The target was a putative bacterial pterin-4-alpha-carbinolamine dehydratase. Its binding site combined one face of a helix, a neighbouring strand and the surrounding loops, and the binder was a nanobody (VHH) of 123 residues.

Target sequence: MSLADHKCIPCRGGVPPLPADRTQNLLQELGRGWALNAQGHLERLYTFKDFAQSLAFANKVGAVAEAEGHHPDLYVAWGKCTVEIWTHKINGLTESDFYLAAKADREFEPFRAGA

Starting nanobody: EVQLVESGGGVVQPGGSLRLSCAASGFTLSNYAMYWYRQAAGIERELIAAIYTRGTTAYVDSVKGRFTISRDNSENTMYLQMNSLRAEDTGLYYCARSRSRRRVSYQPGENIWGQGTLVTVSS

This is the structural model for those sequences.
């Protein structure tokens, strides 16, 4: 079962953040393009040929986030979309952050293939 | 030049405590993700704790609740407080800085390393 096939579970608080070794394993499974930023949040930069495509991708990721009840920060610029994911309530990472990251990667595939 | 110098290792009995220090020079410690790793004989270095730029910390399960990573930005120094030490905690302890300010990973090749300080837990 791939990471993108799992359902995100919104954090209500009281859930411990992922241990660092589990985070390391999930990062390896998630694959290239994703890394932690200096704040310890999941982050990936996606690139596109123009602003319209970067905005269209951001909207697809937004729709996934709404359906899953788990939301990223999205930074859209001409030809770029940065997706940043963490679980705010615990100020850390949960498995749902990785599930959302994998779903964002899945939403990106039509943009890569259509280029 | 970027340097990391660990200190505070030594011999301690099981159940004892040690505090390791990592003095940083050539960069501002709080601008980077910082890590503690350890290496037991015959094993690859393993991540044990991380502290991120805004102070969030992460631990592996084997040390959670016993070890505390912290930093003192005015001294440009990172610490590892180790309590309830066990024989399996014996090893060479390294502090590490992420190579990049923006993208970090737990992969050892993406770090800048100190020399290490030895911790021995034995009766």
């Amino acid at each position: 079962m791939s990471l993108a096939d799992h359902k995100c579970i919104p954090c209500r608080g009281g859930v411990p953040p992922l241990p660092a070794d589990r985070t390391q394993n999930l990062l390896q499974e998630l694959g290239r393009g994703w890394a932690l930023n200096a704040q310890g949040h999941l982050e990936r930069l996606y690139t596109f040929k123009d602003f319209a495509q970067s905005l269209a991708f951001a909207n697809k990721v937004g729709a996934v986030a709404e359906a899953e009840g788990h939301h990223p920060d999205l930074y859209v610029a001409w030809g770029k979309c940065t997706v940043e994911i963490w679980t705010h309530k615990i100020n850390g990472l949960t498995e749902s952050d990785f599930y959302l990251a994998a779903k964002a990667d899945r939403e990106f595939e039509p943009f890569r293939a259509g280029a | 030049e970027v340097q990391l110098v660990e200190s505070g290792g030594g011999v301690v009995q099981p159940g004892g405590s040690l505090r390791l220090s990592c003095a940083a020079s050539g960069f501002t410690l709080s601008n980077y993700a910082m890590y503690w790793y350890r290496q037991a004989a015959g094993i690859e270095r393993e991540l044990i704790a991380a502290i991120y730029t805004r102070g969030t910390t992460a631990y592996v399960d084997s040390v959670k609740g016993r070890f505390t990573i912290s930093r003192d930005n005015s001294e440009n120094t990172m610490y590892l407080q180790m309590n309830s030490l066990r024989a399996e905690d014996t090893g060479l302890y390294y502090c590490a800085r992420s190579r990049s300010r923006r993208r970090v990973s737990y992969q050892p090749g993406e770090n800048i390393w100190g020399q290490g300080t030895l911790v021995t837990v034995s009766s």

None of these nanobodies was made or assayed, so all structures and binding effects are predictions. Residues are numbered sequentially along each chain, without an antibody numbering scheme.

Initially, the nanobody's CDR2 loop placed Y52 against target L36, A38, Q39 and G40, while CDR3 lay along the strand and reached the helix through Y106. Binder T53, Y59 and V104 formed backbone-to-backbone hydrogen bonds with target A38, A20 and L36, respectively. This design was the first baseline, the running best against which a trial was judged.

## Trial 1: Y59V/R101F

Binder Y59 bonded to target A20 through the backbone, and R101 in CDR3 only grazed target A38. The pair was predicted to be tolerated, without gain, and the baseline stayed.

V59 kept the bond, which needs no particular side chain, and F101 remained peripheral. Nearby contacts shifted, with binder R103 exchanging its packing on target A35 for a salt bridge to E43.

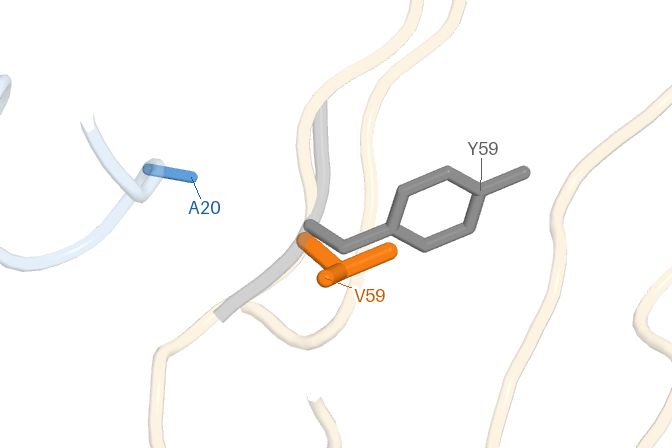
Y59V beside target A20, with the old side chain in gray, the new in orange and the target in blue. Only one of the repeated predictions is pictured each time, with dashes for its possible hydrogen bonds; some don't hold up in repeat predictions, and the text doesn't count them.

## Trial 2: A58F/Y59W/R103F

In CDR2, A58 brushed target A20 and Y59 bonded to its backbone. R103 in CDR3 hydrogen-bonded to the backbone of target G33 and rested on A35. The variant ranked far lower and was dropped.

It could not be placed reliably on the target. The bulky rings may have crowded the interface, but none could be blamed individually.

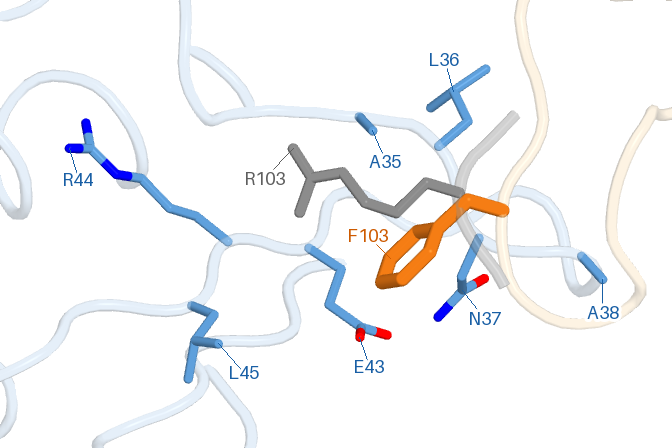
R103F with target A35 to A38 and E43 to L45.

## Trial 3: T56R/R103L

T56 in CDR2 hydrogen-bonded to target N91, while binder R103 met target G33 and A35. Together, the substitutions were predicted to strengthen binding, and both entered the baseline.

The longer R56 bonded to the backbone of target G40 and lay against G40, N91 and G92. L103 fitted against target A35, N37 and E43, and binder R102 gained a backbone bond to target A38. Either arginine's reach or leucine's packing could have helped.

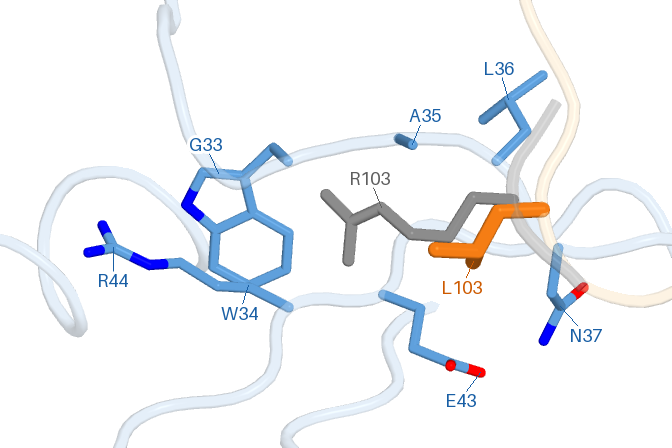
R103L with target G33 to N37, E43 and R44.

## Trial 4: R102N/V104I

In CDR3, R102 had its backbone bond to target A38 and a salt bridge to E43. V104 paired with the backbone of target L36 and touched L36 and N37. This combination was expected to reduce affinity sharply and was not kept.

The backbone bonds survived, but neutral N102 lost the salt bridge and I104 no longer touched target N37. Lost charge pairing or a poorer fit along the strand might explain the fall.

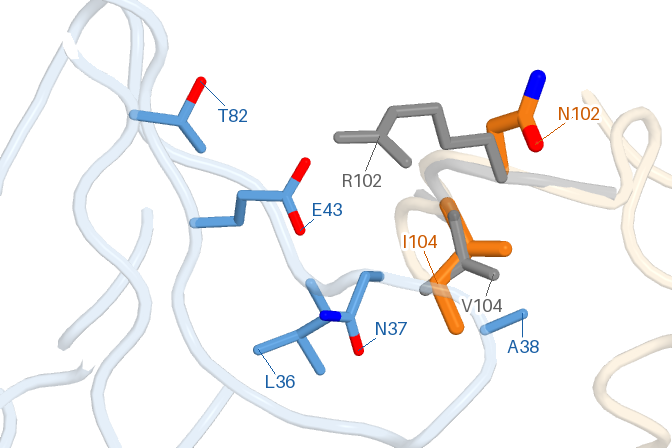
V104I and R102N near target L36, N37, A38 and E43.

## Trial 5: V104I/Y106L

Binder V104 sat on target L36 and N37, and Y106 spanned target T23, Q24 and L36, between helix and strand. The variant was far inferior by the score, leaving the baseline unchanged.

I104 retained valine's contacts. The smaller L106 lost target T23 but gained a backbone hydrogen bond to Q24, while binder R56 shifted from packing on target G40 toward bonding with N91. These modest changes did not readily explain so large a drop.

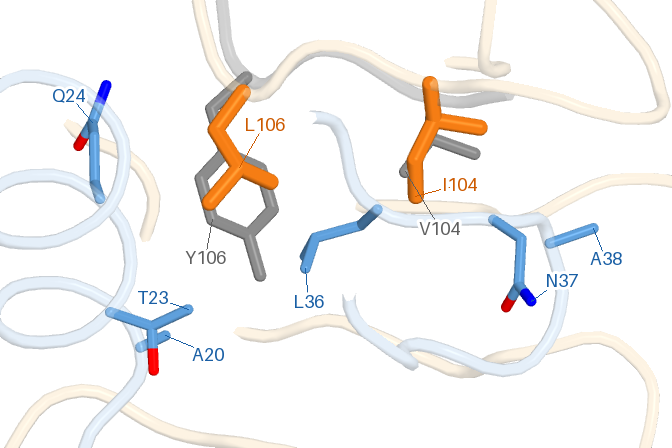
Y106L and V104I with target A20, T23, Q24 and L36 to A38.

## Trial 6: R56T/S98A/R102S

Binder R56 reached target G40, N91 and G92, R102 engaged target A38 and E43, and S98 in CDR3 had no lasting target contact. The set was predicted to weaken binding and was discarded.

T56 offered only a hydrogen bond to target N91, and A98 stayed out of contact. S102 kept the backbone bond without the salt bridge. Shortening either arginine could have been costly.

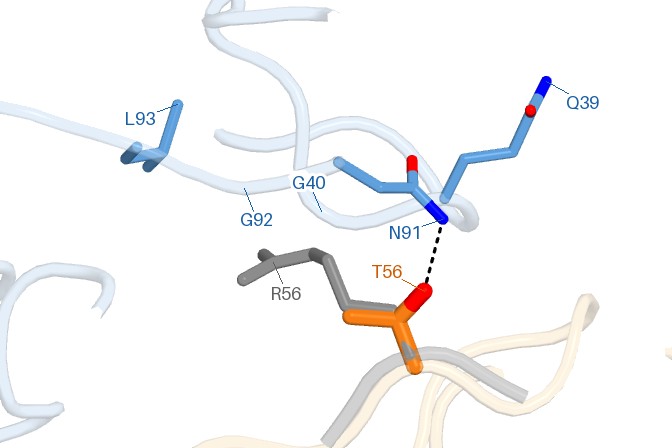
R56T among target Q39, G40 and N91 to L93.

## Trial 7: R54K/A58S

Within CDR2, R54 lay against target Q39 and hydrogen-bonded to it, while A58 scarcely reached target A20. The variant ranked higher and became the baseline.

K54 preserved the positive charge and the packing on Q39, though not the hydrogen bond. S58 added a hydroxyl but still only skimmed A20. These contacts gave no clear reason for the gain.

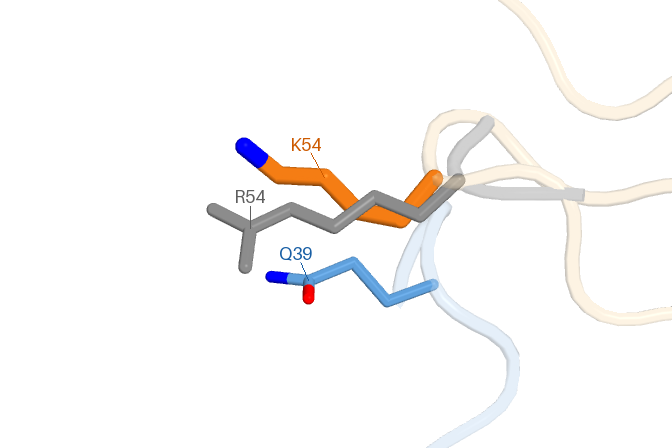
R54K next to target Q39.

## Trial 8: R102S/V104F

Binder R102 bonded to target A38 and E43, and V104 nestled against target L36, N37 and A38. The substitutions were predicted to be severely damaging, so the baseline stood.

No dependable bound structure emerged. A phenyl ring may have been too large where the two backbones ran together, and serine could not supply arginine's salt bridge.

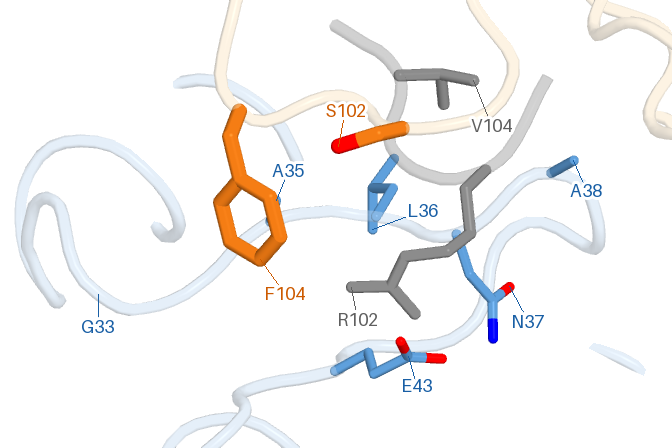
V104F and R102S laid onto the earlier design's pose, near target A35 to A38 and E43.

## Trial 9: S58A/L103R/V104I

Binder S58 lightly touched target A20, L103 covered target A35, N37 and E43, and V104 met target L36 to A38. This variant ranked far below the baseline and was set aside.

A58 remained marginal, and R103 returned to target G33 and A35. I104 kept its backbone bond but touched only L36, while binder R102 lost its bond to target A38. A looser hold on that segment may have contributed.

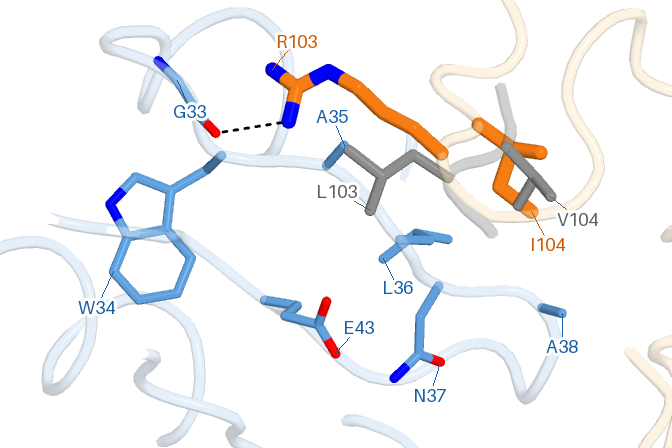
V104I and L103R along target G33 to A38, with E43.

## Trial 10: L103R/V104I/Y106L

Binder L103 and V104 again started on target A35 to A38, with L103 also touching E43. Y106 lay against target A20, T23, Q24 and L36. The combination was expected to enhance affinity, and all three substitutions were carried forward.

Binder positions 102 to 104 changed contacts as in trial 9. L106, however, packed against target T23, Q24, L27 and L36 and made a backbone hydrogen bond to Q24. Binder framework residue L47 also settled onto target A20 and Q24.

Leucine plausibly suited the nonpolar patch at L27 and L36 and let the helix approach the framework. Context evidently mattered, since V104I/Y106L had ranked far lower alongside binder R54, A58 and L103. Trial 9 also differed at position 58, so it did not isolate Y106L.

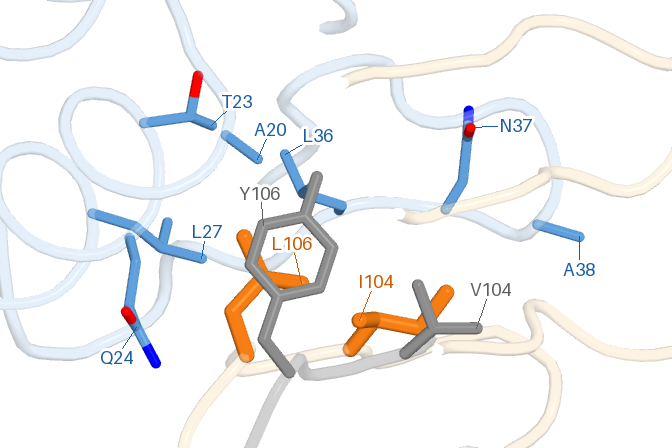
Y106L and V104I with target A20, T23, Q24, L27 and L36 to A38.

## Trial 11: Y59M/I104M

Binder Y59 and I104 paired with the backbones of target A20 and L36, respectively, and I104 also leaned on L36. The methionines were predicted to weaken binding greatly and were rejected.

The backbone bonds persisted, and M104 even added contact with target N37, so the contacts did not explain the result. Possibly the beta-branched valine and isoleucine supported an extended backbone at 104 better than flexible methionine.

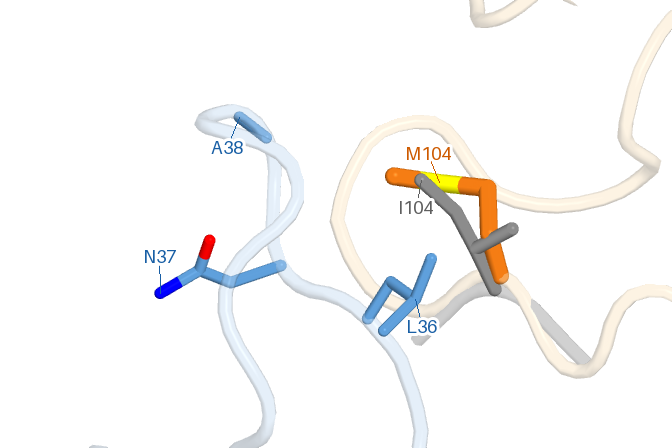
I104M beside target L36, N37 and A38.

## Trial 12: Y52R/R56K

In CDR2, Y52 rested on target L36, Q39 and G40, while R56 bonded to the G40 backbone and touched N91 and G92. By the score, the variant was greatly inferior, and the baseline held.

Its position on the target was uncertain. Replacing an aromatic ring with a flexible, charged chain probably disrupted packing, although the lysine may have contributed.

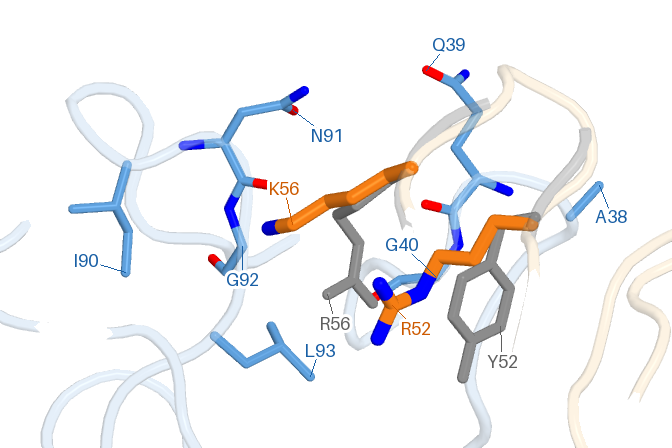
R56K and Y52R superimposed on the earlier design's pose, with target A38 to G40 and I90 to L93.

## Trial 13: K54R/R102L/R103P

Binder K54 lay on target Q39, R102 now only brushed target L36 to A38, and R103 engaged target G33 and A35. A large reduction in affinity was expected, and nothing was retained.

The complex could not be modelled with confidence. Proline restricts the backbone and lacks an amide hydrogen, so it may have distorted CDR3 beside the strand pairing, though its effect was not isolated.

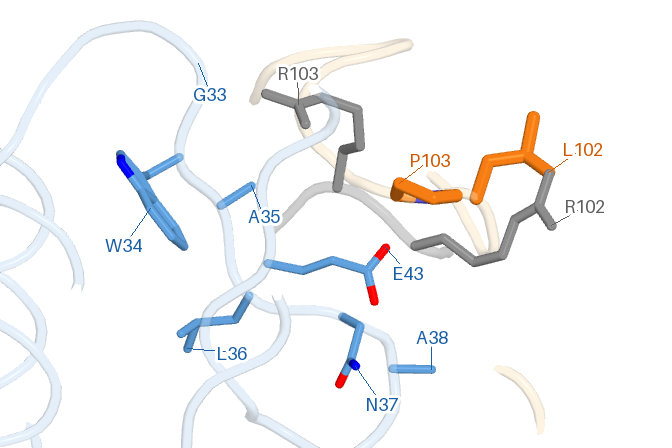
R103P and R102L laid onto the earlier design's pose, beside target G33 to A38 and E43.

## Trial 14: R56T/Q107K

Binder R56 bridged target G40, N91 and G92, whereas Q107 in CDR3 hardly touched target Q24 and Q28. The variant ranked about level with the baseline, which was kept.

T56 bonded to the backbone of target N91, K107 grazed Q28, and binder S58 gained a hydrogen bond to the backbone of target L18. Arginine at 56 therefore seemed dispensable here, perhaps because the new bonds compensated.

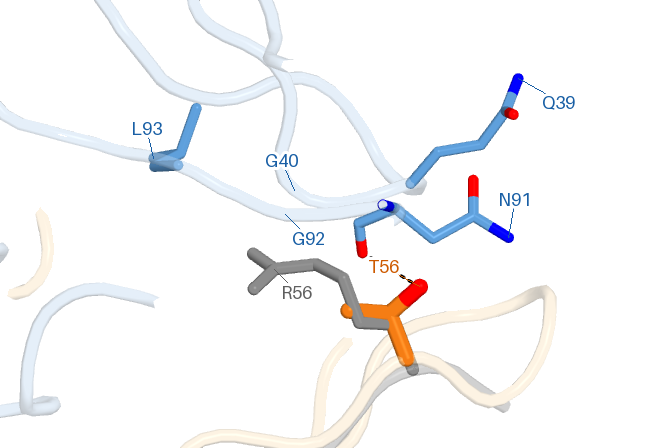
R56T near target Q39, G40 and N91 to L93.

## Trial 15: Y52S/R103G

Binder Y52 covered target L36, Q39 and G40, and R103 held target G33 and A35. Shrinking both was predicted to be highly damaging, and the variant was dropped.

No reliable binding geometry was found. Serine and glycine would remove packing surface from CDR2 and CDR3 at once, and glycine might also loosen its loop.

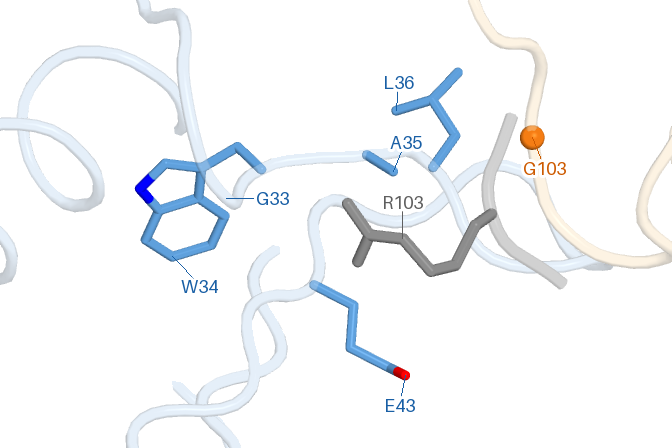
R103G placed on the earlier design's pose, with target G33 to L36 and E43.

## Trial 16: K54S/S105R

Binder K54 rested against target Q39, and S105 in CDR3 just reached target L27. Predicted binding was essentially unchanged, as was the baseline.

S54 largely let go of Q39. R105 hydrogen-bonded to the backbones of target L27, G31 and W34 and lay against R32 and A35. These additions may have been offset by the loss at 54, or by the cost of ordering and desolvating an arginine.

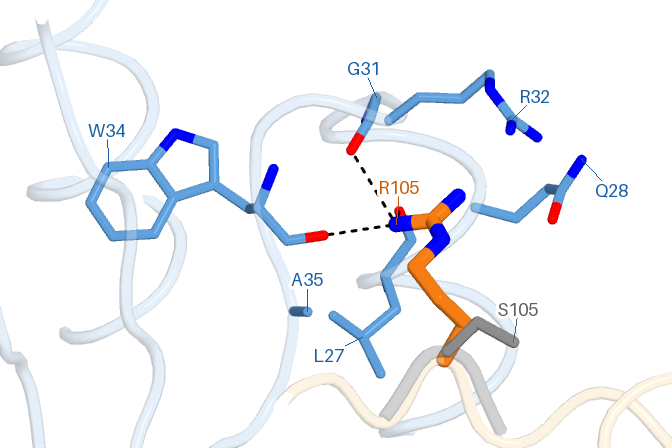
S105R among target L27, Q28, G31, R32, W34 and A35.

## Trial 17: Y52S/R56K

Binder Y52 and R56 both met target G40, with Y52 extending to L36 and Q39, and R56 to N91 and G92. The pair ranked far lower and was not adopted.

The bound arrangement was again unresolved. Loss of Y52, shared with trials 12 and 15, was the simplest explanation, although it was never substituted alone.

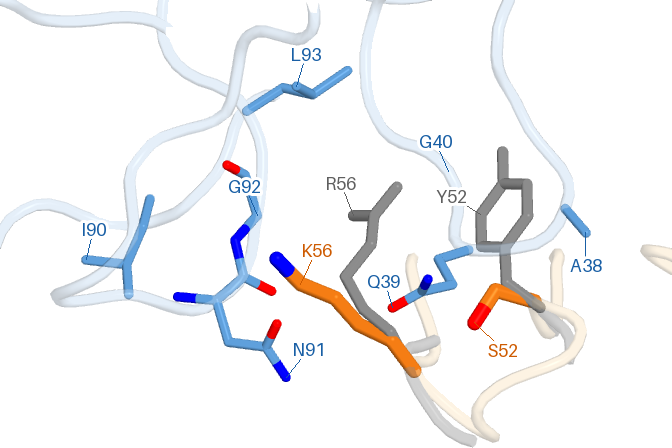
R56K and Y52S overlaid on the earlier design's pose, near target A38 to G40 and I90 to L93.

## The final design and the target's preferences

The best design came from trial 10 and ranked far higher than the start. It carried R54K/T56R/A58S/V104I/Y106L, with position 103 restored to arginine. Its interface was predicted with confidence, and in that model binder S58 hydrogen-bonded to the backbone of target A20.

Final sequence: EVQLVESGGGVVQPGGSLRLSCAASGFTLSNYAMYWYRQAAGIERELIAAIYTKGRTSYVDSVKGRFTISRDNSENTMYLQMNSLRAEDTGLYYCARSRSRRRISLQPGENIWGQGTLVTVSS

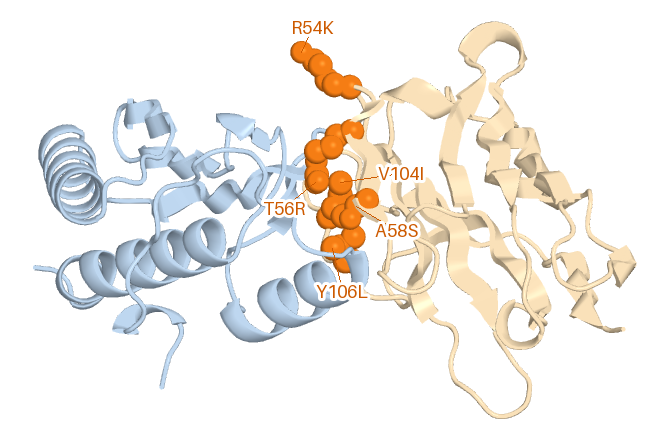
The whole final complex, with the target in pale blue, the binder in pale orange and side chains that differ from the start as orange spheres.

The predictions favored a binder whose positions 53, 59 and 104 paired backbone to backbone with target A38, A20 and L36. Around those anchors they favored aromatic Y52 over target L36, Q39 and G40, and a beta-branched residue at 104. Leucine at 106 suited the patch between helix and strand when accompanied by binder K54, S58, R103 and I104. Position 103 accepted arginine or leucine, and 56 a hydrogen-bonding arginine or threonine, each depending on context.

The predictions disfavored variants that replaced Y52 or R102, put phenylalanine or methionine at 104, or put phenylalanine, proline or glycine at 103. All of these came with other substitutions, so each warning is an inference. Overall, a compatible set of side chains along the target's strand and helix was favored over simply adding contacts.